The target was a DUF4351 domain-containing protein from an unclassified member of the Comamonadaceae, and the sequence used may be just one domain of it. Its site consisted of helical stretches and adjoining loops, and the binder was an antibody Fv. Structures and binding effects alike were computed, and none was measured.

Target sequence: MTLAERSDTWAQQHQQKGEEKGGGLLLRRLLVRRFGALPSEIVAQITAATWVQLERWAERVLDAASLEEVFRP

Starting Fv: VH: QVQLQQPGAELVKPGASVKLSCKASGYTFTDTFIHWVKQRPGRGLEWIGRIDPELGTAAYNEKFKSKATLQVDKPSSTAYMQLSSLTSEDSAVYYCARDDFDDNLAFDYWGQGTTLTVSS VL: QAVVTQESALTTSPGETVTLTCRSSTGAIGRYQSANWVQEKPDHLFTGLIGGTSNRVPGVPARFSGSLIGDKAALTITGGQTEDEAIYFCALQYNGPSVFGGGTKLTVL

Numbering runs sequentially along each chain, without an antibody numbering scheme. Binder residues are marked heavy-chain or light-chain, and all others belong to the target. The site ran from a basic helix bearing R28, R29, V32 and R33, through the G36–P39 loop, into a helix bearing S40, E41, I42 and Q45, with L67, E68 and F71 nearby. Each step was made on the baseline, the best design up to that point, and compared with it.

The first step combined heavy-chain D99E with light-chain Q93R. Heavy-chain D99, in CDR-H3, had only grazed A37, while light-chain Q93, in CDR-L3, had hydrogen-bonded to the A37 backbone. The pair was computed to be unfavorable and was dropped. The glutamate now packed on A37 and bonded to its backbone, and the arginine lay against G36. Long charged side chains may have suited this uncharged loop poorly, but neither replacement was tested alone.

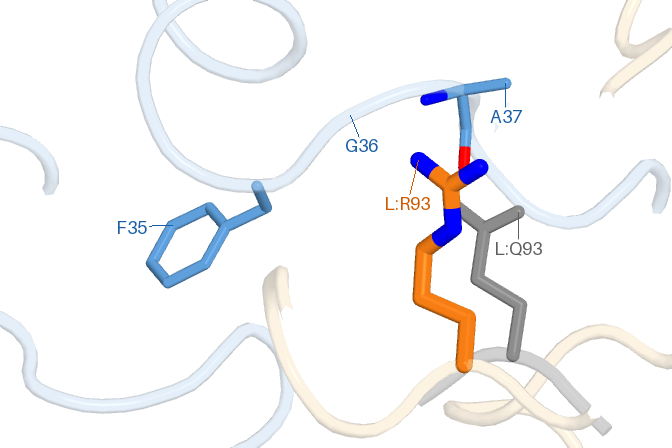
Light-chain Q93R beside target F35, G36 and A37, with the old side chain gray, the new one orange and target residues blue. Only one of the repeated predictions is pictured each time, with dashes for its possible hydrogen bonds; the text follows the consensus of the predictions, so the two can differ.

Light-chain Y32H changed a CDR-L1 tyrosine that had packed against I42, L67, E68 and F71. It was predicted to be very harmful, and the baseline stayed. The complex could not be modelled with confidence. A smaller, more polar ring was probably a poor cover for this mostly hydrophobic patch.

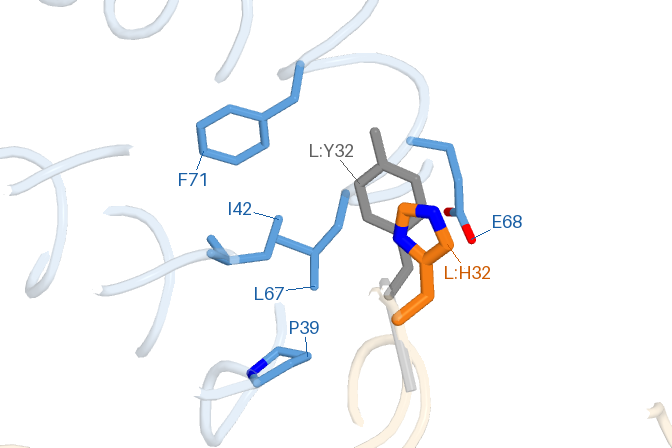
Light-chain Y32H with target P39, I42, L67, E68 and F71.

Light-chain Y32R put arginine in place of the same ring between I42 and L67. This design was far inferior by the score and again gave no reliable binding geometry. Arginine might in principle pair with E68, but placing a charge among nonpolar side chains likely cost more than any such pairing returned.

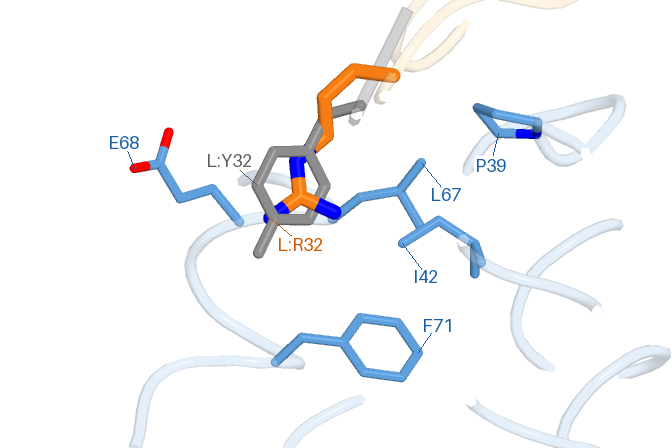
Light-chain Y32R with target P39, I42, L67, E68 and F71.

The next step joined heavy-chain F33Y to light-chain Y94L. The CDR-H1 phenylalanine had rested on V32 and G36, and the CDR-L3 tyrosine had packed on E68 and hydrogen-bonded to it. Together they were predicted to be harmless but no improvement, so the baseline was retained. The new tyrosine still met V32, whereas the leucine made no lasting contact. Heavy-chain R50 gained bonds to the V32 and R33 backbone and heavy-chain D52 a salt bridge with R29, perhaps offsetting the losses.

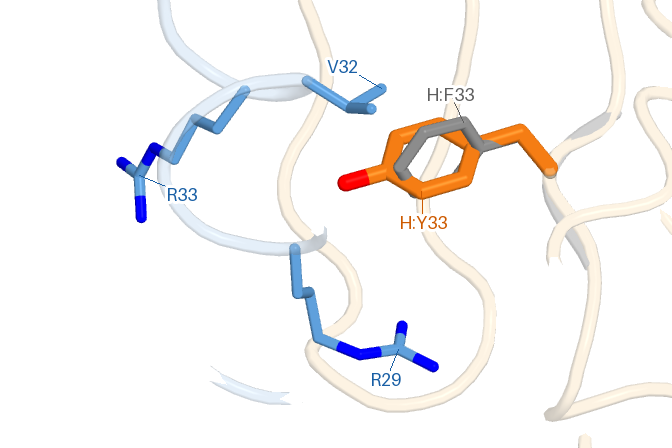
Heavy-chain F33Y near target R29, V32 and R33, with the old binder laid onto the new pose.

Light-chain R31D reversed the charge of a CDR-L1 residue that had formed a salt bridge with E41 and a hydrogen bond with Q45. The computed effect was unfavorable, and it was not kept. Both interactions disappeared and the aspartate sat close to E41, so repulsion had probably taken the place of attraction.

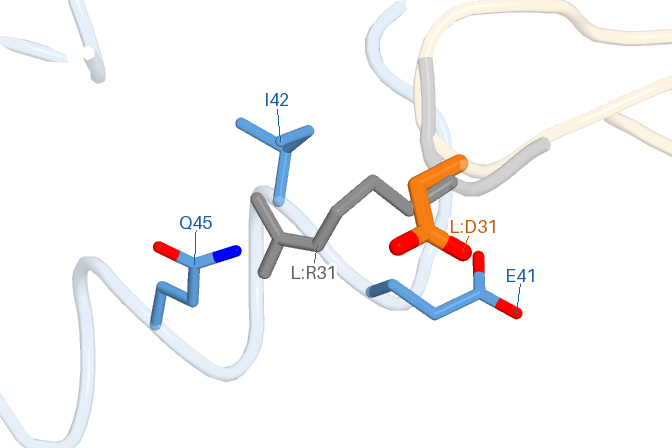
Light-chain R31D with target E41, I42 and Q45.

Heavy-chain R50M came with light-chain R31K. The first arginine, in CDR-H2, had brushed V32, R33 and G36, and the second had held E41 and Q45. The combination was predicted to be severely harmful and was discarded. No trustworthy pose emerged to explain it. Lysine preserves charge but lacks arginine's broad hydrogen-bonding group, and methionine gives up both; either replacement could have been responsible.

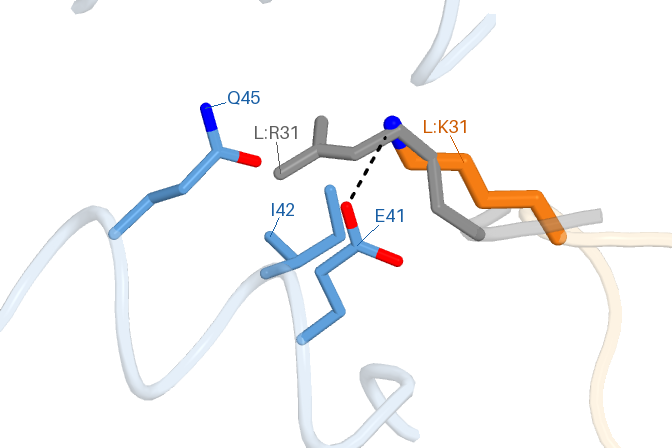
Light-chain R31K with target E41, I42 and Q45.

In heavy-chain T30E/D99Y, the CDR-H1 threonine had made no consistent contact and the aspartate had scarcely reached A37. The result was superior by the score and became the baseline. The tyrosine packed on V32 and A37, while the glutamate stayed clear of the target. Heavy-chain F101 picked up R28, and heavy-chain R50 bonded to the R33 backbone. Covering nonpolar surface with a ring plausibly helped, although extra negative charge near the basic helix may also have contributed.

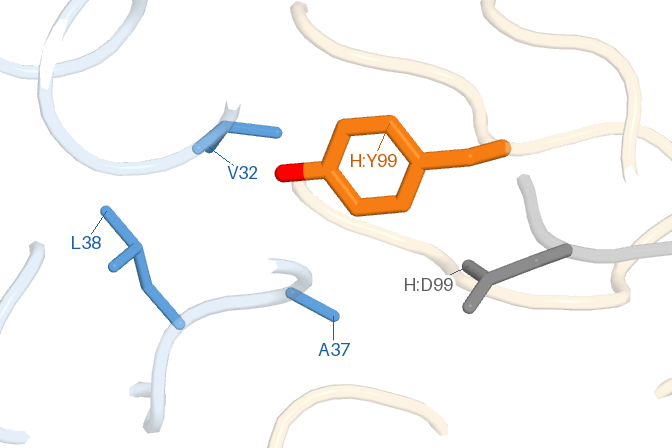
Heavy-chain D99Y with target V32, A37 and L38.

Light-chain S34G/G96R altered a serine that had packed on L38 and P39 and a glycine that had shared a backbone hydrogen bond with F35. The pair was computed to be unfavorable and was set aside. The new glycine hardly reached P39, and the arginine bonded to the R34 backbone instead of F35. Neighboring light-chain N95 lost its hold on S66 and L67. Removing a packing side chain and crowding a close backbone contact could each have hurt.

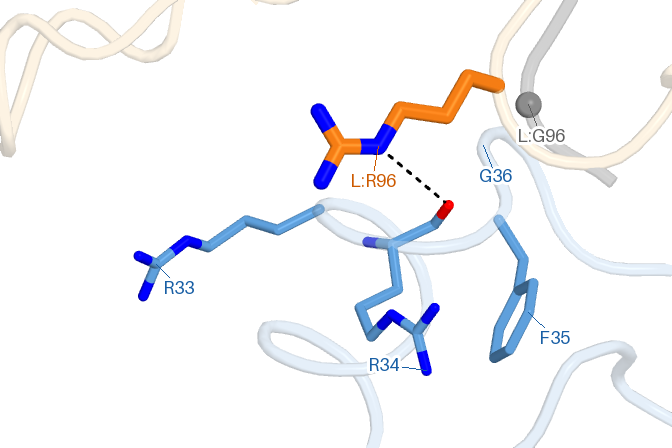
Light-chain G96R with target R33, R34, F35 and G36.

Heavy-chain Y99M exchanged the ring lying on V32 and A37 for a flexible chain. The prediction was that this was harmful, so tyrosine remained. Methionine touched only A37, and elsewhere in CDR-H3, heavy-chain F101 lost R28 and heavy-chain N104 lost L38 and V43. The flexible side chain may have supported the loop less well.

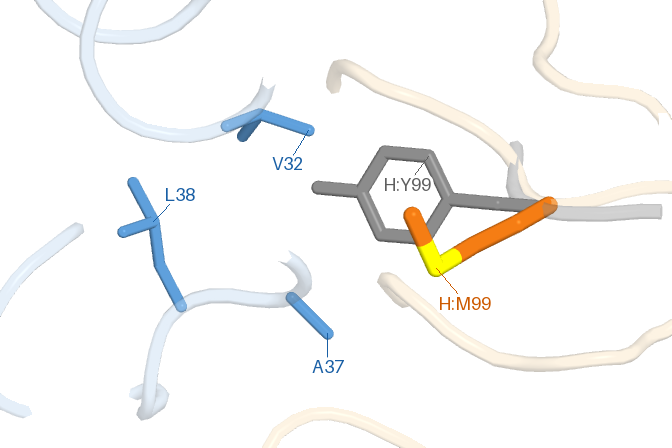
Heavy-chain Y99M with target V32, A37 and L38.

Light-chain Y32L replaced the tyrosine that, in this baseline, covered I42, L67 and E68. It came out inferior by the score and was not adopted. Leucine kept I42 and E68 but missed L67, suggesting that hydrophobicity was not enough without the ring's reach.

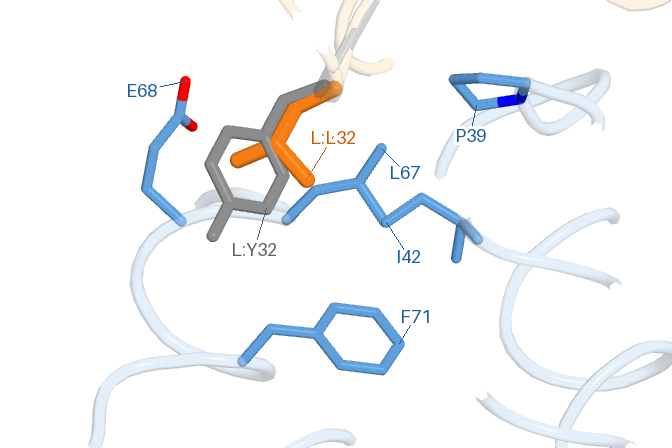
Light-chain Y32L with target P39, I42, L67, E68 and F71.

With heavy-chain Y99P, proline took over from the tyrosine on V32 and A37. This was computed to be unfavorable, leaving the baseline in place. Proline made no sustained contact, and the links from heavy-chain F101 to R28 and from heavy-chain R50 to R33 vanished. It was probably too short, and its constrained backbone may have reshaped CDR-H3.

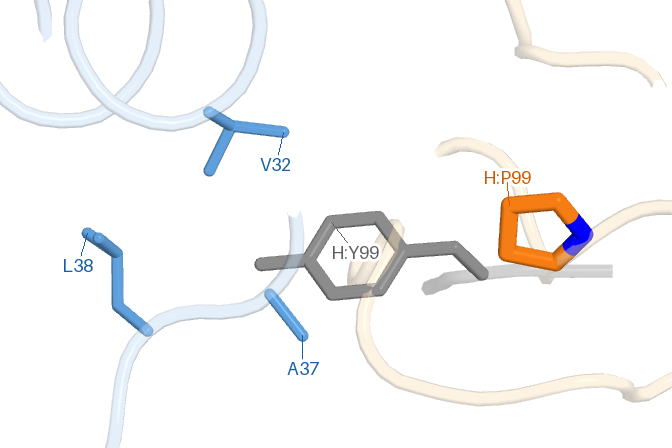
Heavy-chain Y99P with target V32, A37 and L38.

Light-chain N95Y enlarged a CDR-L3 residue that had packed on F35 and S66 and hydrogen-bonded to the L67 backbone. It was predicted to be harmless, with no clear gain, and was not carried forward. Tyrosine packed on all of these residues but lost the hydrogen bond, apparently an even trade.

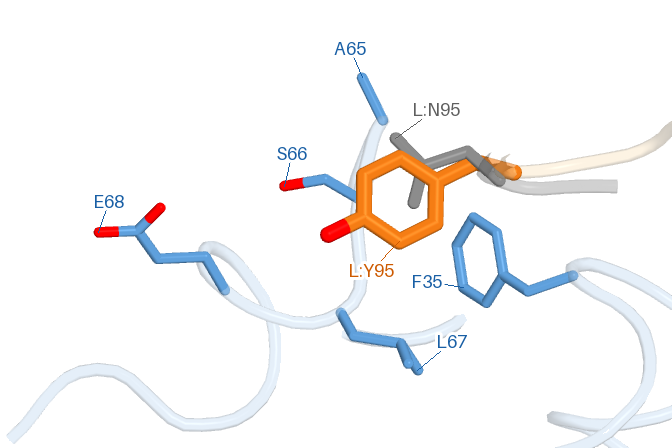
Light-chain N95Y with target F35, A65, S66, L67 and E68.

Light-chain Y32K/Q33F changed the tyrosine on I42, L67 and E68 along with its neighbor, which had only skimmed P39. By the score, the design was far inferior, and it was dropped. Both new residues merely grazed P39, and light-chain R31 lost its bond to Q45. Leaving the hydrophobic patch was the likely cause, in line with the earlier replacements of this tyrosine, though the phenylalanine's share was unknown.

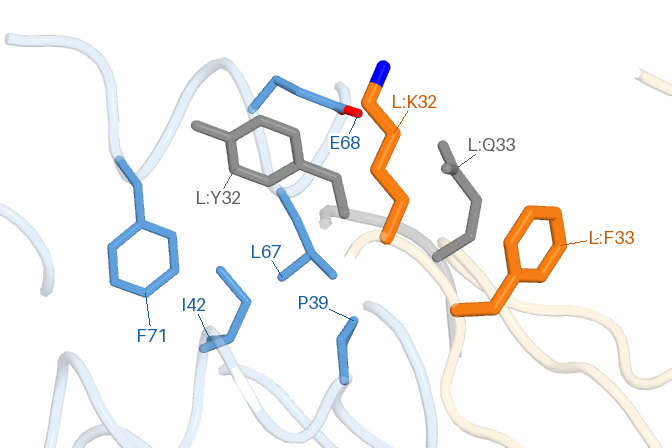
Light-chain Y32K/Q33F with target P39, I42, L67, E68 and F71.

Heavy-chain F33W was paired with light-chain R31S. The phenylalanine had packed on V32, and the arginine had engaged E41 and Q45. These replacements were predicted to be harmful and were not retained. Tryptophan extended to R33, but serine made only glancing contact with P39, E41 and I42. The lost salt bridge may have outweighed the extra packing, although the two effects were not separated.

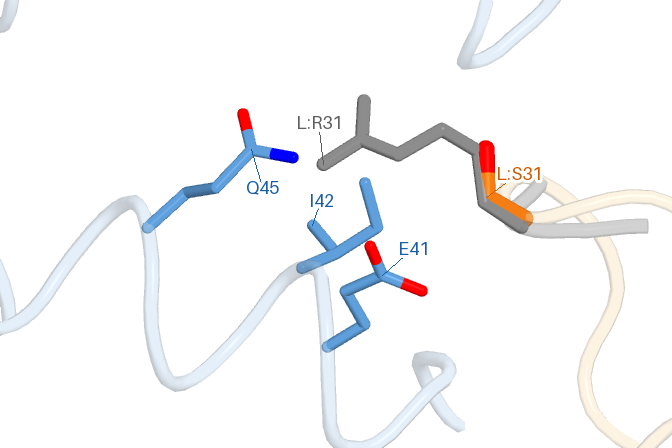
Light-chain R31S with target E41, I42 and Q45.

Light-chain Q93N shortened a side chain that, in this baseline, bonded to the F35 backbone and packed on G36 and A37. The replacement was computed to be favorable and entered the baseline. Asparagine bonded to the backbone of both F35 and A37, and light-chain S34 gained packing on A37. The shorter amide seemed better spaced for the loop's exposed peptide groups.

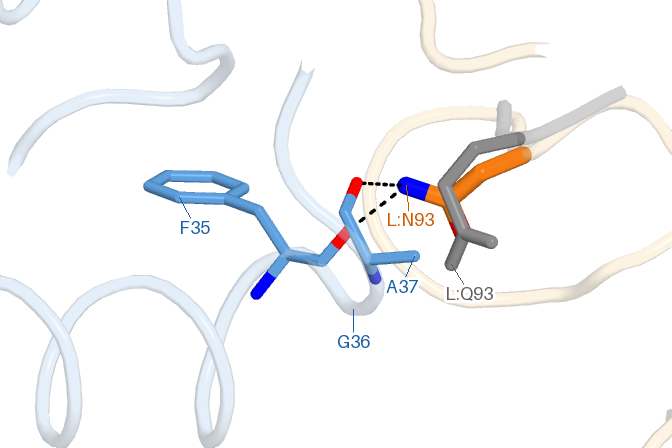
Light-chain Q93N with target F35, G36 and A37.

Heavy-chain Y99L put a branched aliphatic residue where the ring had covered V32 and A37. It was predicted to be helpful and was kept. Leucine packed only on A37, and heavy-chain N104 lost L38, but heavy-chain D52 and E54 engaged R29 and heavy-chain L105 met S40. Methionine had also touched only A37, so that contact did not explain the gain. Leucine's compact shape may have let the heavy chain settle differently, and it was also tested alongside light-chain N93, unlike methionine.

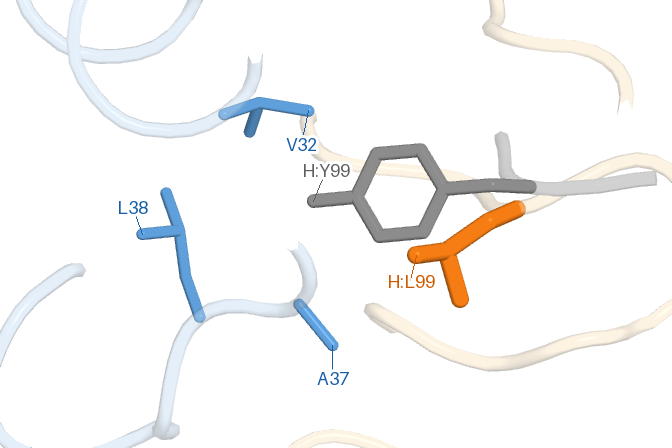
Heavy-chain Y99L with target V32, A37 and L38.

The best design overall carried heavy-chain T30E/D99L and light-chain Q93N. It was far superior to the starting Fv by the score, and its interface was modelled with confidence.

Final Fv: VH: QVQLQQPGAELVKPGASVKLSCKASGYTFEDTFIHWVKQRPGRGLEWIGRIDPELGTAAYNEKFKSKATLQVDKPSSTAYMQLSSLTSEDSAVYYCARLDFDDNLAFDYWGQGTTLTVSS VL: QAVVTQESALTTSPGETVTLTCRSSTGAIGRYQSANWVQEKPDHLFTGLIGGTSNRVPGVPARFSGSLIGDKAALTITGGQTEDEAIYFCALNYNGPSVFGGGTKLTVL

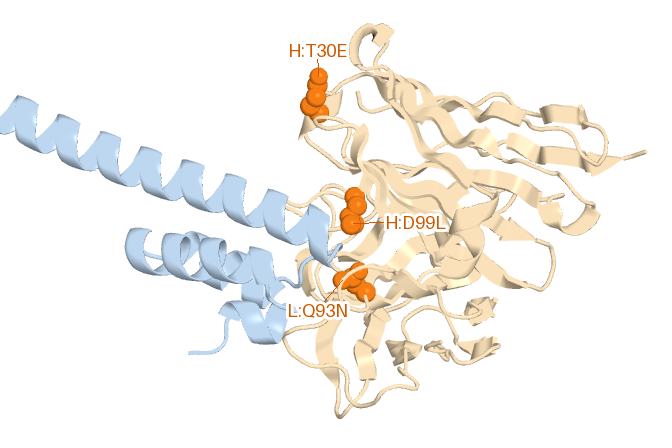
The whole final complex, with the target pale blue, the binder pale orange and side chains that differ from the start as orange spheres.

Overall, the predictions favored a binder that matched the charges on either side of the site and fitted closely around the loop between them. Light-chain Y32 supplied a large aromatic ring for I42, L67 and E68, and light-chain R31 a positive, hydrogen-bonding partner for E41 and Q45. Along F35–P39, the preferred arrangement had a short amide at light-chain 93, serine and glycine retained at light-chain 34 and 96, and leucine at heavy-chain 99. On the basic helix, heavy-chain F33 and F101 covered V32, heavy-chain R50 bonded to the backbone, and heavy-chain D52 and E54 paired with R29, though these acids were never varied. Light-chain 95 tolerated tyrosine, and light-chain 94 appeared less critical.

The predictions argued against smaller or charged residues at light-chain 32, an acid facing E41, and proline or methionine at heavy-chain 99. More tentatively, since the evidence came from paired replacements, they discouraged long charged side chains against the target's loop and the removal of heavy-chain R50.